Designing an antibody Fv against RimO

The target was the N-terminal MTTase domain of the ribosomal protein uS12 methylthiotransferase RimO from Gloeobacter violaceus.

Target sequence: ATIAVTHLGCEKNRIDTEHMLGLLAQAGYQIDSDEDKAEYVLVNTCSFIGPARTESVRTLVNLAEQGKKIIIAGCLPQMFRDELLKEIPEAVAIVGTGDYHRIVEVVERSRT

Starting Fv: VH: QITLKESGPTLVKPTQTLTLTCTVSGFDLTDWNVHWIRQPPGKALEWLGVIYYDGGTNYNAAFMSRLTITKDNSKNQVVLTMNNMDPVDTATYYCARESILSPDPGYWGQGTLVTVSS VL: DIQMTQSPSSLSASVGDRVTITCKASQDINDDLAWYQQKPGKAPKLLIYDARRRMTGVPDRFSGSGYGTDFTFTISSLQPEDIATYFCQQSHEEPFTFGQGTKLEIK

Folding the sequences together gives this model.
Amino acid sequence: ATIAVTHLGCEKNRIDTEHMLGLLAQAGYQIDSDEDKAEYVLVNTCSFIGPARTESVRTLVNLAEQGKKIIIAGCLPQMFRDELLKEIPEAVAIVGTGDYHRIVEVVERSRT
Amino acid sequence: QITLKESGPTLVKPTQTLTLTCTVSGFDLTDWNVHWIRQPPGKALEWLGVIYYDGGTNYNAAFMSRLTITKDNSKNQVVLTMNNMDPVDTATYYCARESILSPDPGYWGQGTLVTVSS
Amino acid sequence: DIQMTQSPSSLSASVGDRVTITCKASQDINDDLAWYQQKPGKAPKLLIYDARRRMTGVPDRFSGSGYGTDFTFTISSLQPEDIATYFCQQSHEEPFTFGQGTKLEIK
């Protein structure tokens, strides 16, 4: 399966994203910079809400309408996660900050 | 559960100041924009203004001179203050939280009818 | 301010009918258009955002389309519970503005 990444947040999320991409590559996933070609898109955000929220969520909606399976990584309050997964079912998983090492498990679970 | 509820006086005399309180539950005011919108009887909805997650505001220019929106994040309250009320301001007043996937108001209070008359 | 003009103002249809309501914006708003349902004595309910995407729990019979200035809202098979007034609303810029509404009745 092919995975691309989109950053919607601060610079510190980039380091965590690179770690997750490394684990996915080790597990045999193809990492592709082209979102148009990827089956999955990993969206990493440290702030899903805030000044550019409308533009950030529009990115998620556009990916969903393209038929992408979306994995969201970030530290999000539980109520926010529940509402987000309810309103965008193409988001197949959310990975919290403490669970980035489990990204392969989360992606494998979403494929069933 | 996300809820919003408007409270305040239902009858106001012309020239008086209206103060309405929107009490929210199920979300933090520090994370979400909240709008005030009114509907005169039998007429279209009118957007009054917004208070953003960070406390900034933007008001409809038609009401800007007499409208103030404030909030107390710790009390889960957003407050609308509208000076110099006139009978044409008779309307149902709503507060609403934006939707998660669009800036559109997605969660509305039940509304409160405010009548402005002598 | 962006003006939203809705037509028709009222509409009467039978259960099972296809109902179409249109909304025109006074300037290009991309797809920043929402559709609401409002029943008497109740607050508006957001049905569709971004011109086309349904809120969770909104039945498939409700749909929307359009881009730019011309937008269409459709109920594919009218149900008795769909009696309401329907509004479009733009969020392209503040102030948000609403259409005057279409009152839908079932004959």

All structures and binding effects described here were computed, and would need confirming by experiment.

The first step put methionine in place of VH Asp31 and isoleucine in place of VL Met55 (each chain is numbered sequentially, and residues without VH or VL are the target's). The aspartate had rested on Ile49, while the old methionine only grazed Glu87. The pair was computed to be favorable and became the template, the design on which further changes were made. VH Met31 reached Ile49, Met79 and Phe80, VL Ile55 settled against Glu87, and VL Arg53 gained a hydrogen bond to the Glu87 backbone. Better nonpolar coverage probably helped, though neither change was tested alone.

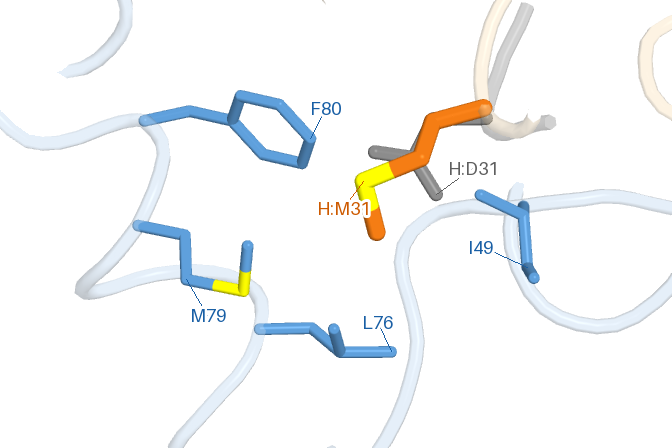
Methionine in place of VH Asp31 near Ile49, Met79 and Phe80, with the old side chain gray, the new one orange and target residues blue. In every panel, a dashed line is a polar contact in that particular model; the text goes by what most predictions agree on, which may be fewer bonds.

Next, tyrosines replaced VH Glu98, which had formed a salt bridge with the target's Arg53, and VH Ile100, which had touched Glu83, Leu84 and Glu87. This was computed to be strongly unfavorable. No reliable pose emerged, perhaps because a charge pair was removed while bulk was added.

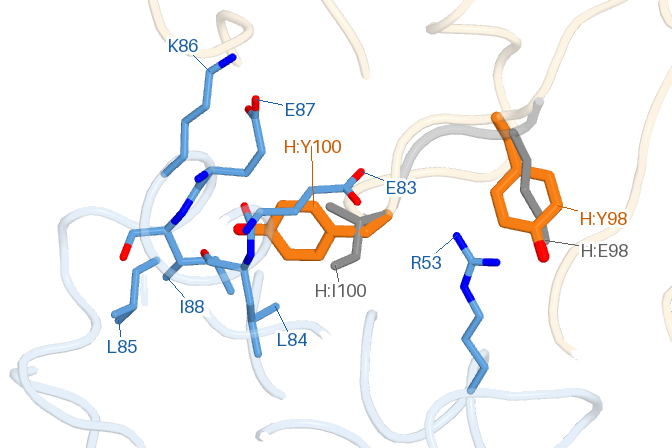
Tyrosines in place of VH Glu98 and VH Ile100, overlaid on the template's pose near the target's Arg53, Glu83, Leu84 and Glu87.

Glutamine in place of VH Arg97 came with serine in place of VL Arg53. The former arginine had paired with Glu83, the latter with Glu90 and the Glu87 backbone. The changes were computed to be highly unfavorable, and the Fv could not be placed with confidence. Losing positive charge opposite an acidic surface was a plausible cause.

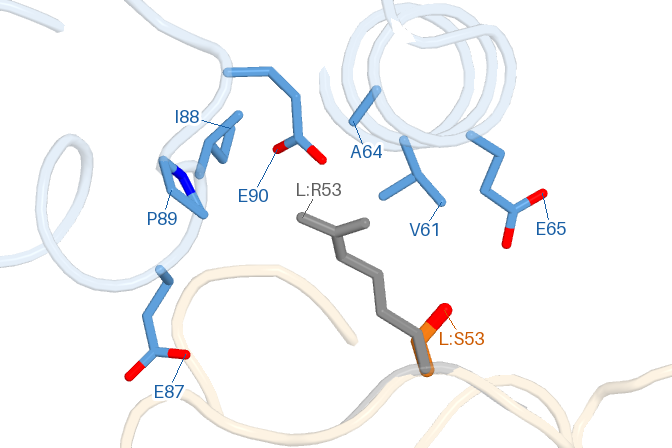
Serine in place of VL Arg53, near Glu65, Glu87 and Glu90.

The fourth step introduced tyrosine in place of VH Met31, which had covered Ile49, Met79 and Phe80, and phenylalanine in place of VH Ile100, which had met Glu83, Leu84 and Glu87. Computed to be favorable, this design became the template. Both rings kept those partners. VH Tyr31 added Phe48 and a backbone hydrogen bond to the target's Arg53, while VH Phe100 added Val57, Leu76 and Phe80. Elsewhere, VL Arg53 picked up Val61 and Glu65, and VH Leu101 lost some packing. The larger aromatic side chains likely filled this hydrophobic patch more completely.

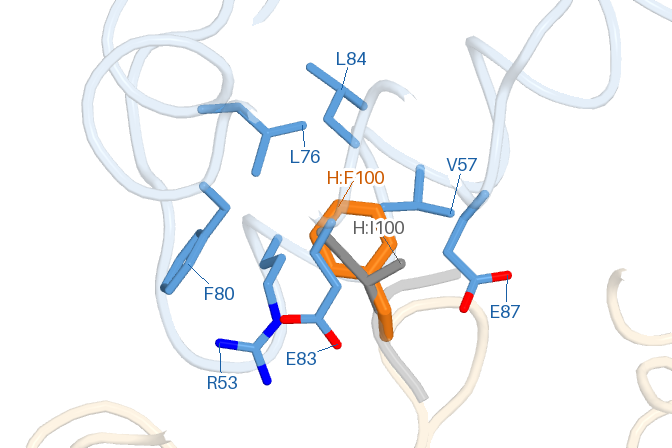
Phenylalanine in place of VH Ile100, among Val57, Leu76, Phe80 and Leu84.

Glutamate then took the place of VH Leu101, which had leaned on Glu87, and tyrosine that of VL Arg52, a salt bridge partner of Glu65. The result was computed to be markedly unfavorable. The tyrosine still hydrogen bonded to Glu65, but VH Glu101 sat close to the likewise negative Glu87. Repulsion and the lost charge pair may both have contributed.

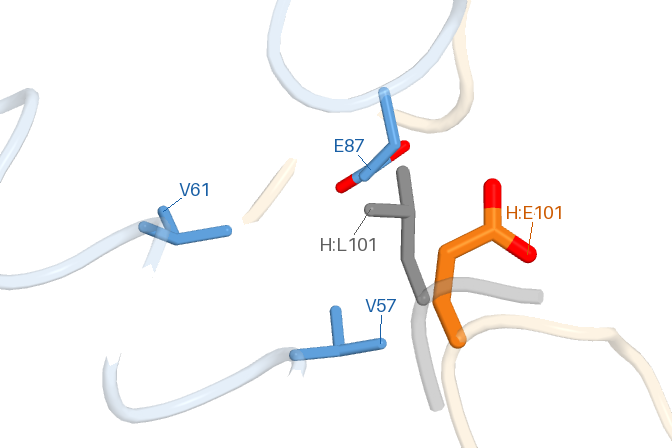
Glutamate in place of VH Leu101, beside Val57, Val61 and Glu87.

In the sixth step, serine replaced VH Arg97, which had paired with Glu83, and methionine replaced VL Arg53, which had touched Val61 and paired with Glu65. Together they were computed to be very unfavorable. The serine found no lasting partner, and the methionine lay against Val61 and Glu65. Packing apparently could not make up for the missing charges.

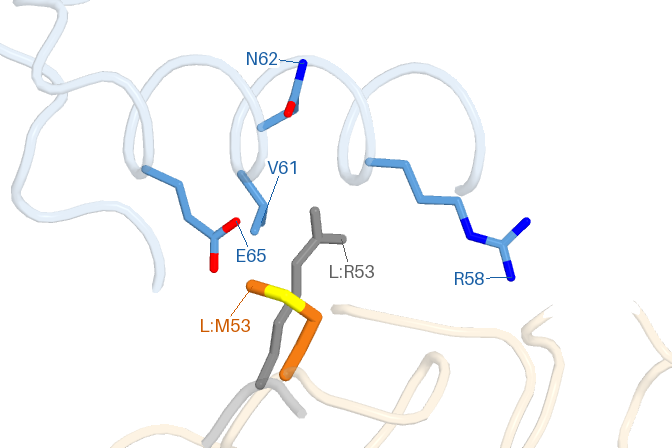
Methionine in place of VL Arg53, near Val61, Asn62 and Glu65.

Glutamate in place of VH Tyr31 and isoleucine in place of VH Phe100 followed. Between them, the rings had covered a patch including Phe48, Val57, Leu76 and Met79. The step was computed to be strongly unfavorable. VH Glu31 held only Ile49, and VH Ile100 fell short of Val57 and Leu76, suggesting again that this surface suited large, mostly nonpolar side chains.

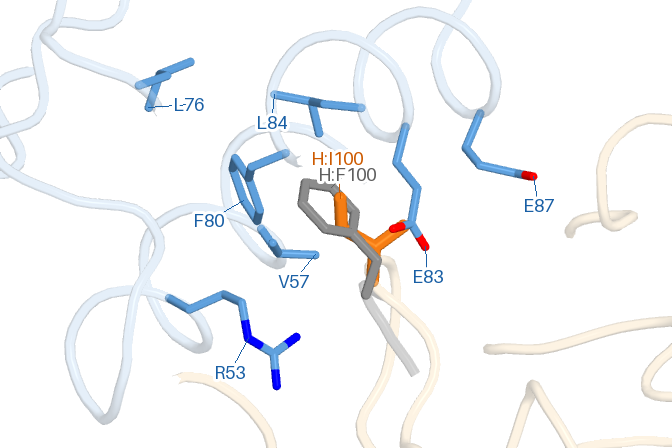
Isoleucine in place of VH Phe100, with Val57, Leu76, Phe80 and Leu84.

The eighth step put valine in place of VH Tyr107, which had hydrogen bonded to Glu83, and methionine in place of VL Arg53, the partner of Val61 and Glu65. This combination was computed to be unfavorable. The valine made no stable contact, the methionine touched only Glu65, and VH Arg97 lost its salt bridge to Glu83. Reduced polar contact with these glutamates was the likely cost.

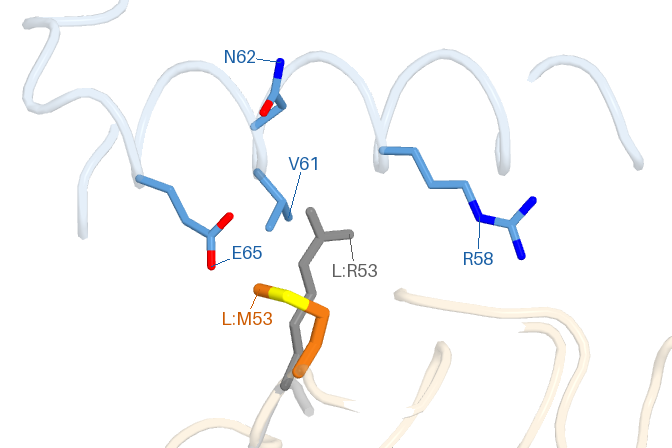
Methionine in place of VL Arg53, with Arg58, Val61, Asn62 and Glu65.

Tyrosine was then tried in place of VH Leu101, which had rested on Glu87, along with asparagine in place of VL Asp50, which had formed a salt bridge with Arg58. The effect was computed to be heavily unfavorable. The tyrosine touched Val57 and hydrogen bonded to Glu87, and Arg58 bonded to the asparagine and VL Asp31. However, VH Tyr31 lost Phe80 and its backbone hydrogen bond, so the local gains may have come at the expense of the wider fit.

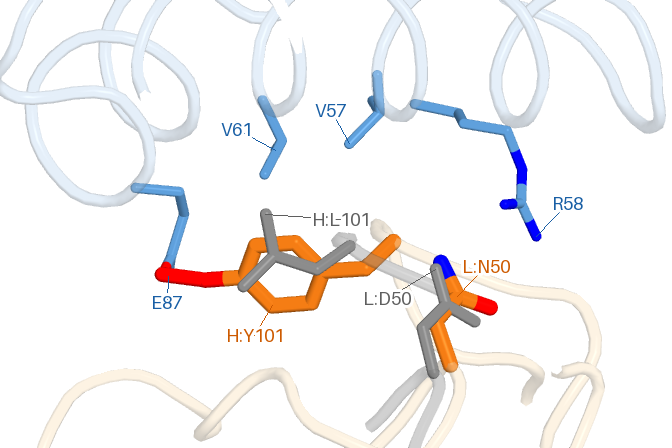
Tyrosine in place of VH Leu101 and asparagine in place of VL Asp50, near Val57, Arg58 and Glu87.

The tenth step placed threonine at VH Ser102 and methionine at VL Phe96, where neither old residue had consistently touched the target. The changes were computed to be favorable, and both entered the template. The threonine just brushed Arg58 and the methionine made no lasting contact. Meanwhile, VH Tyr31 lost Phe80, and salt bridges from VH Arg97 to Glu83 and from VL Asp32 to Arg58 disappeared. The contacts did not explain the gain.

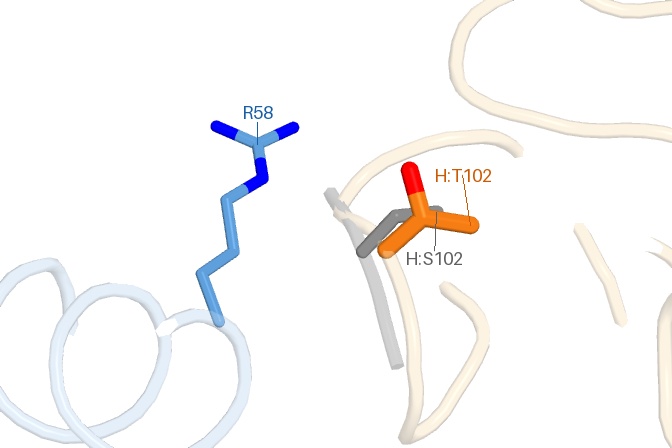
Threonine in place of VH Ser102, near Arg58.

Tryptophan in place of VH Glu98, the salt bridge partner of the target's Arg53, was combined with serine in place of VH Leu101, which had touched Glu87. This was computed to be strongly unfavorable, with no dependable pose. As in the second step, trading the glutamate for a bulky ring may have removed an anchor, although the serine could also have been responsible.

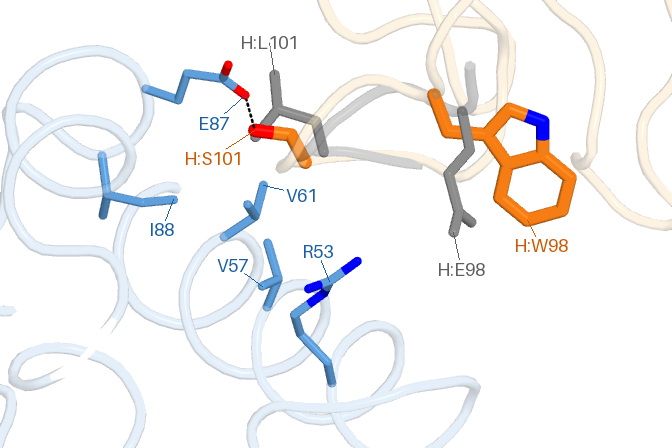
Tryptophan in place of VH Glu98 and serine in place of VH Leu101, near the target's Arg53, Val57 and Glu87.

Next came aspartate in place of VH Tyr31, which had covered Phe48, Ile49 and Met79, and leucine in place of VH Phe100, whose neighbors included Val57, Phe80 and Leu84. The pair was computed to be highly unfavorable. The binding arrangement was left uncertain, but the result fitted a preference for aromatic bulk at one or both positions.

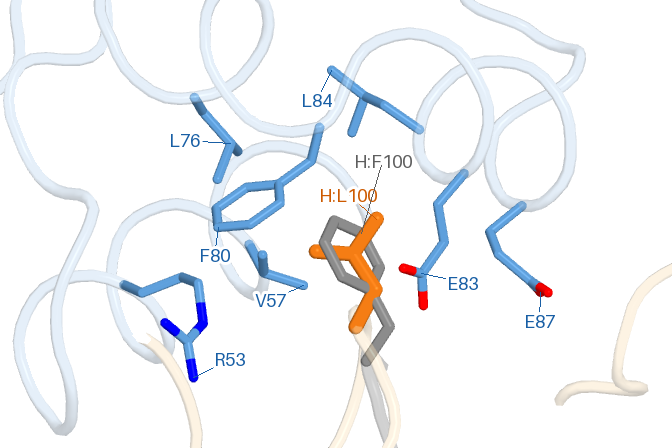
Leucine in place of VH Phe100, among Val57, Phe80, Leu84 and Glu87.

The thirteenth step again put aspartate in place of VH Tyr31 over Phe48, Ile49 and Met79, now with tyrosine in place of VL Thr56, which had hydrogen bonded to Glu87. It too was computed to be very unfavorable. VL Tyr56 met Lys86 and bonded to Glu87 through its backbone. The aspartate kept only the backbone hydrogen bond to the target's Arg53, and VL Arg53 let go of Asn62 and Glu65. These losses probably outweighed the new contacts.

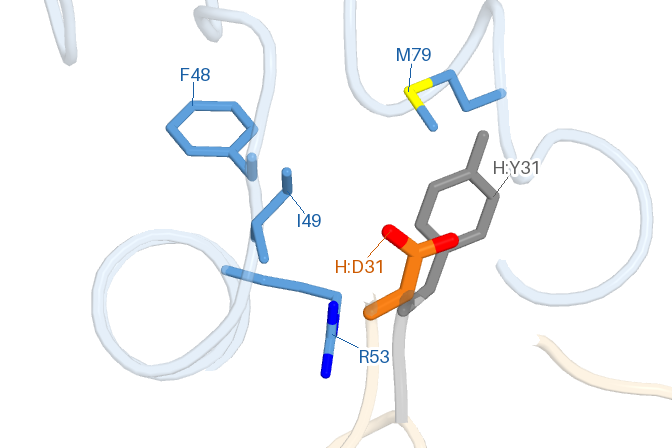
Aspartate in place of VH Tyr31, beside the target's Phe48, Ile49, Arg53 and Met79.

Proline then replaced VH Leu101, which had lain against Glu87, and lysine replaced VL Arg52, which had paired with Glu65. Computed to be sharply unfavorable, the variant yielded no trustworthy pose. Since lysine preserved the charge, distortion of the loop by proline was a reasonable but untested explanation.

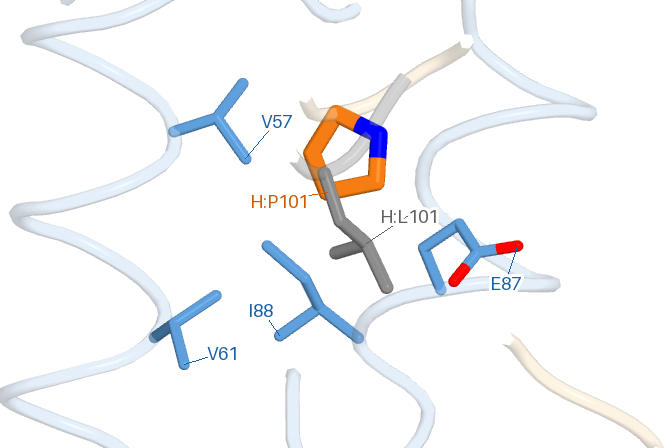
Proline in place of VH Leu101, near Val57, Val61, Glu87 and Ile88.

In the fifteenth step, glutamates replaced VH Thr102, which had grazed Arg58, and VL Asp50, which had formed a salt bridge with it. The outcome was computed to be unfavorable. Both glutamates paired with Arg58, while VH Pro103 lost touch with Thr54. The added salt bridge may not have repaid the cost of ordering and desolvating longer charged side chains.

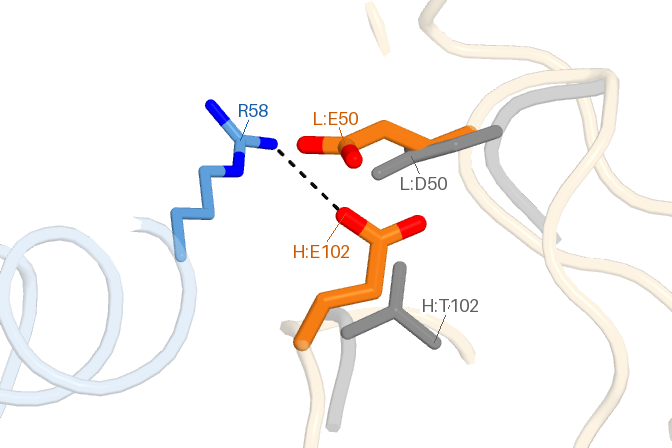
Glutamates in place of VH Thr102 and VL Asp50, around Arg58.

Isoleucine in place of VH Tyr53, which had rested on Ile49 and Gly50, came with alanine in place of VL Asp50, the partner of Arg58. These changes were computed to be strongly unfavorable. The isoleucine kept only Ile49 and the alanine had no steady partner. VL Asp31 and VL Asp32 paired with Arg58 instead, but apparently could not offset the lost ring, the lost charge, or both.

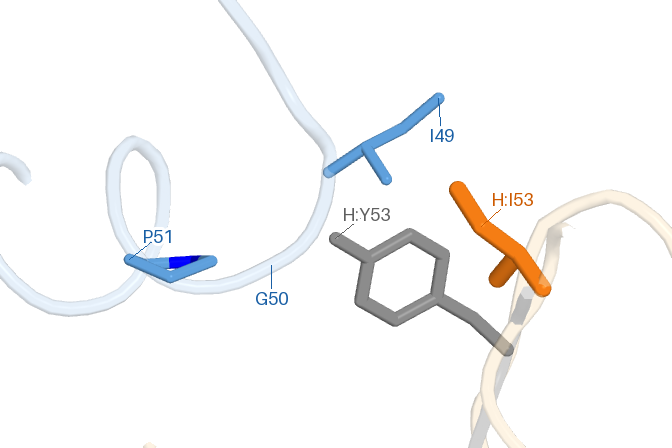
Isoleucine in place of VH Tyr53, near Ile49, Gly50 and Pro51.

The best design overall was the template from the tenth step, carrying VH Tyr31, VH Phe100, VH Thr102, VL Ile55 and VL Met96. It was computed to be far more favorable than the starting Fv, with moderate confidence in its predicted interface.

Final Fv: VH: QITLKESGPTLVKPTQTLTLTCTVSGFDLTYWNVHWIRQPPGKALEWLGVIYYDGGTNYNAAFMSRLTITKDNSKNQVVLTMNNMDPVDTATYYCARESFLTPDPGYWGQGTLVTVSS VL: DIQMTQSPSSLSASVGDRVTITCKASQDINDDLAWYQQKPGKAPKLLIYDARRRITGVPDRFSGSGYGTDFTFTISSLQPEDIATYFCQQSHEEPMTFGQGTKLEIK

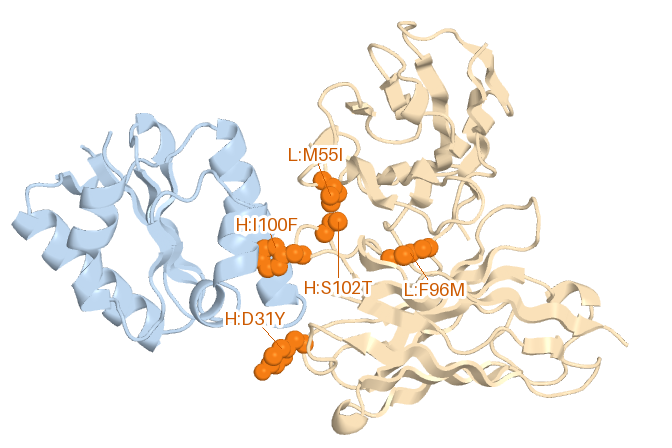
The whole final complex, with the target pale blue, the binder pale orange and side chains that differ from the start as orange spheres.

The predictions favored aromatic side chains on the target's hydrophobic patch: VH Tyr31 over Phe48, Ile49 and Met79, and VH Phe100 against Val57, Phe80 and Leu84. VH Trp32, VH Tyr53, VH Leu101 and VH Pro103 supplied the surrounding packing. Around that core they favored complementary charges, with VH Glu98 facing the target's Arg53, VL Asp50 facing Arg58, and VL Arg52 and VL Arg53 facing Glu65, while VL Thr56 hydrogen bonded to Glu87.

They disfavored designs with an acid at VH position 31, a smaller aliphatic residue at VH position 100, or glutamate, tyrosine, serine or proline in place of VH Leu101. The same went for adding acidic bulk around Arg58 and for neutralizing the charged positions, including VH Arg97, although its salt bridge was absent from the final model. Because every step made two changes, these preferences were inferences from pairs, and no single change was shown to be responsible.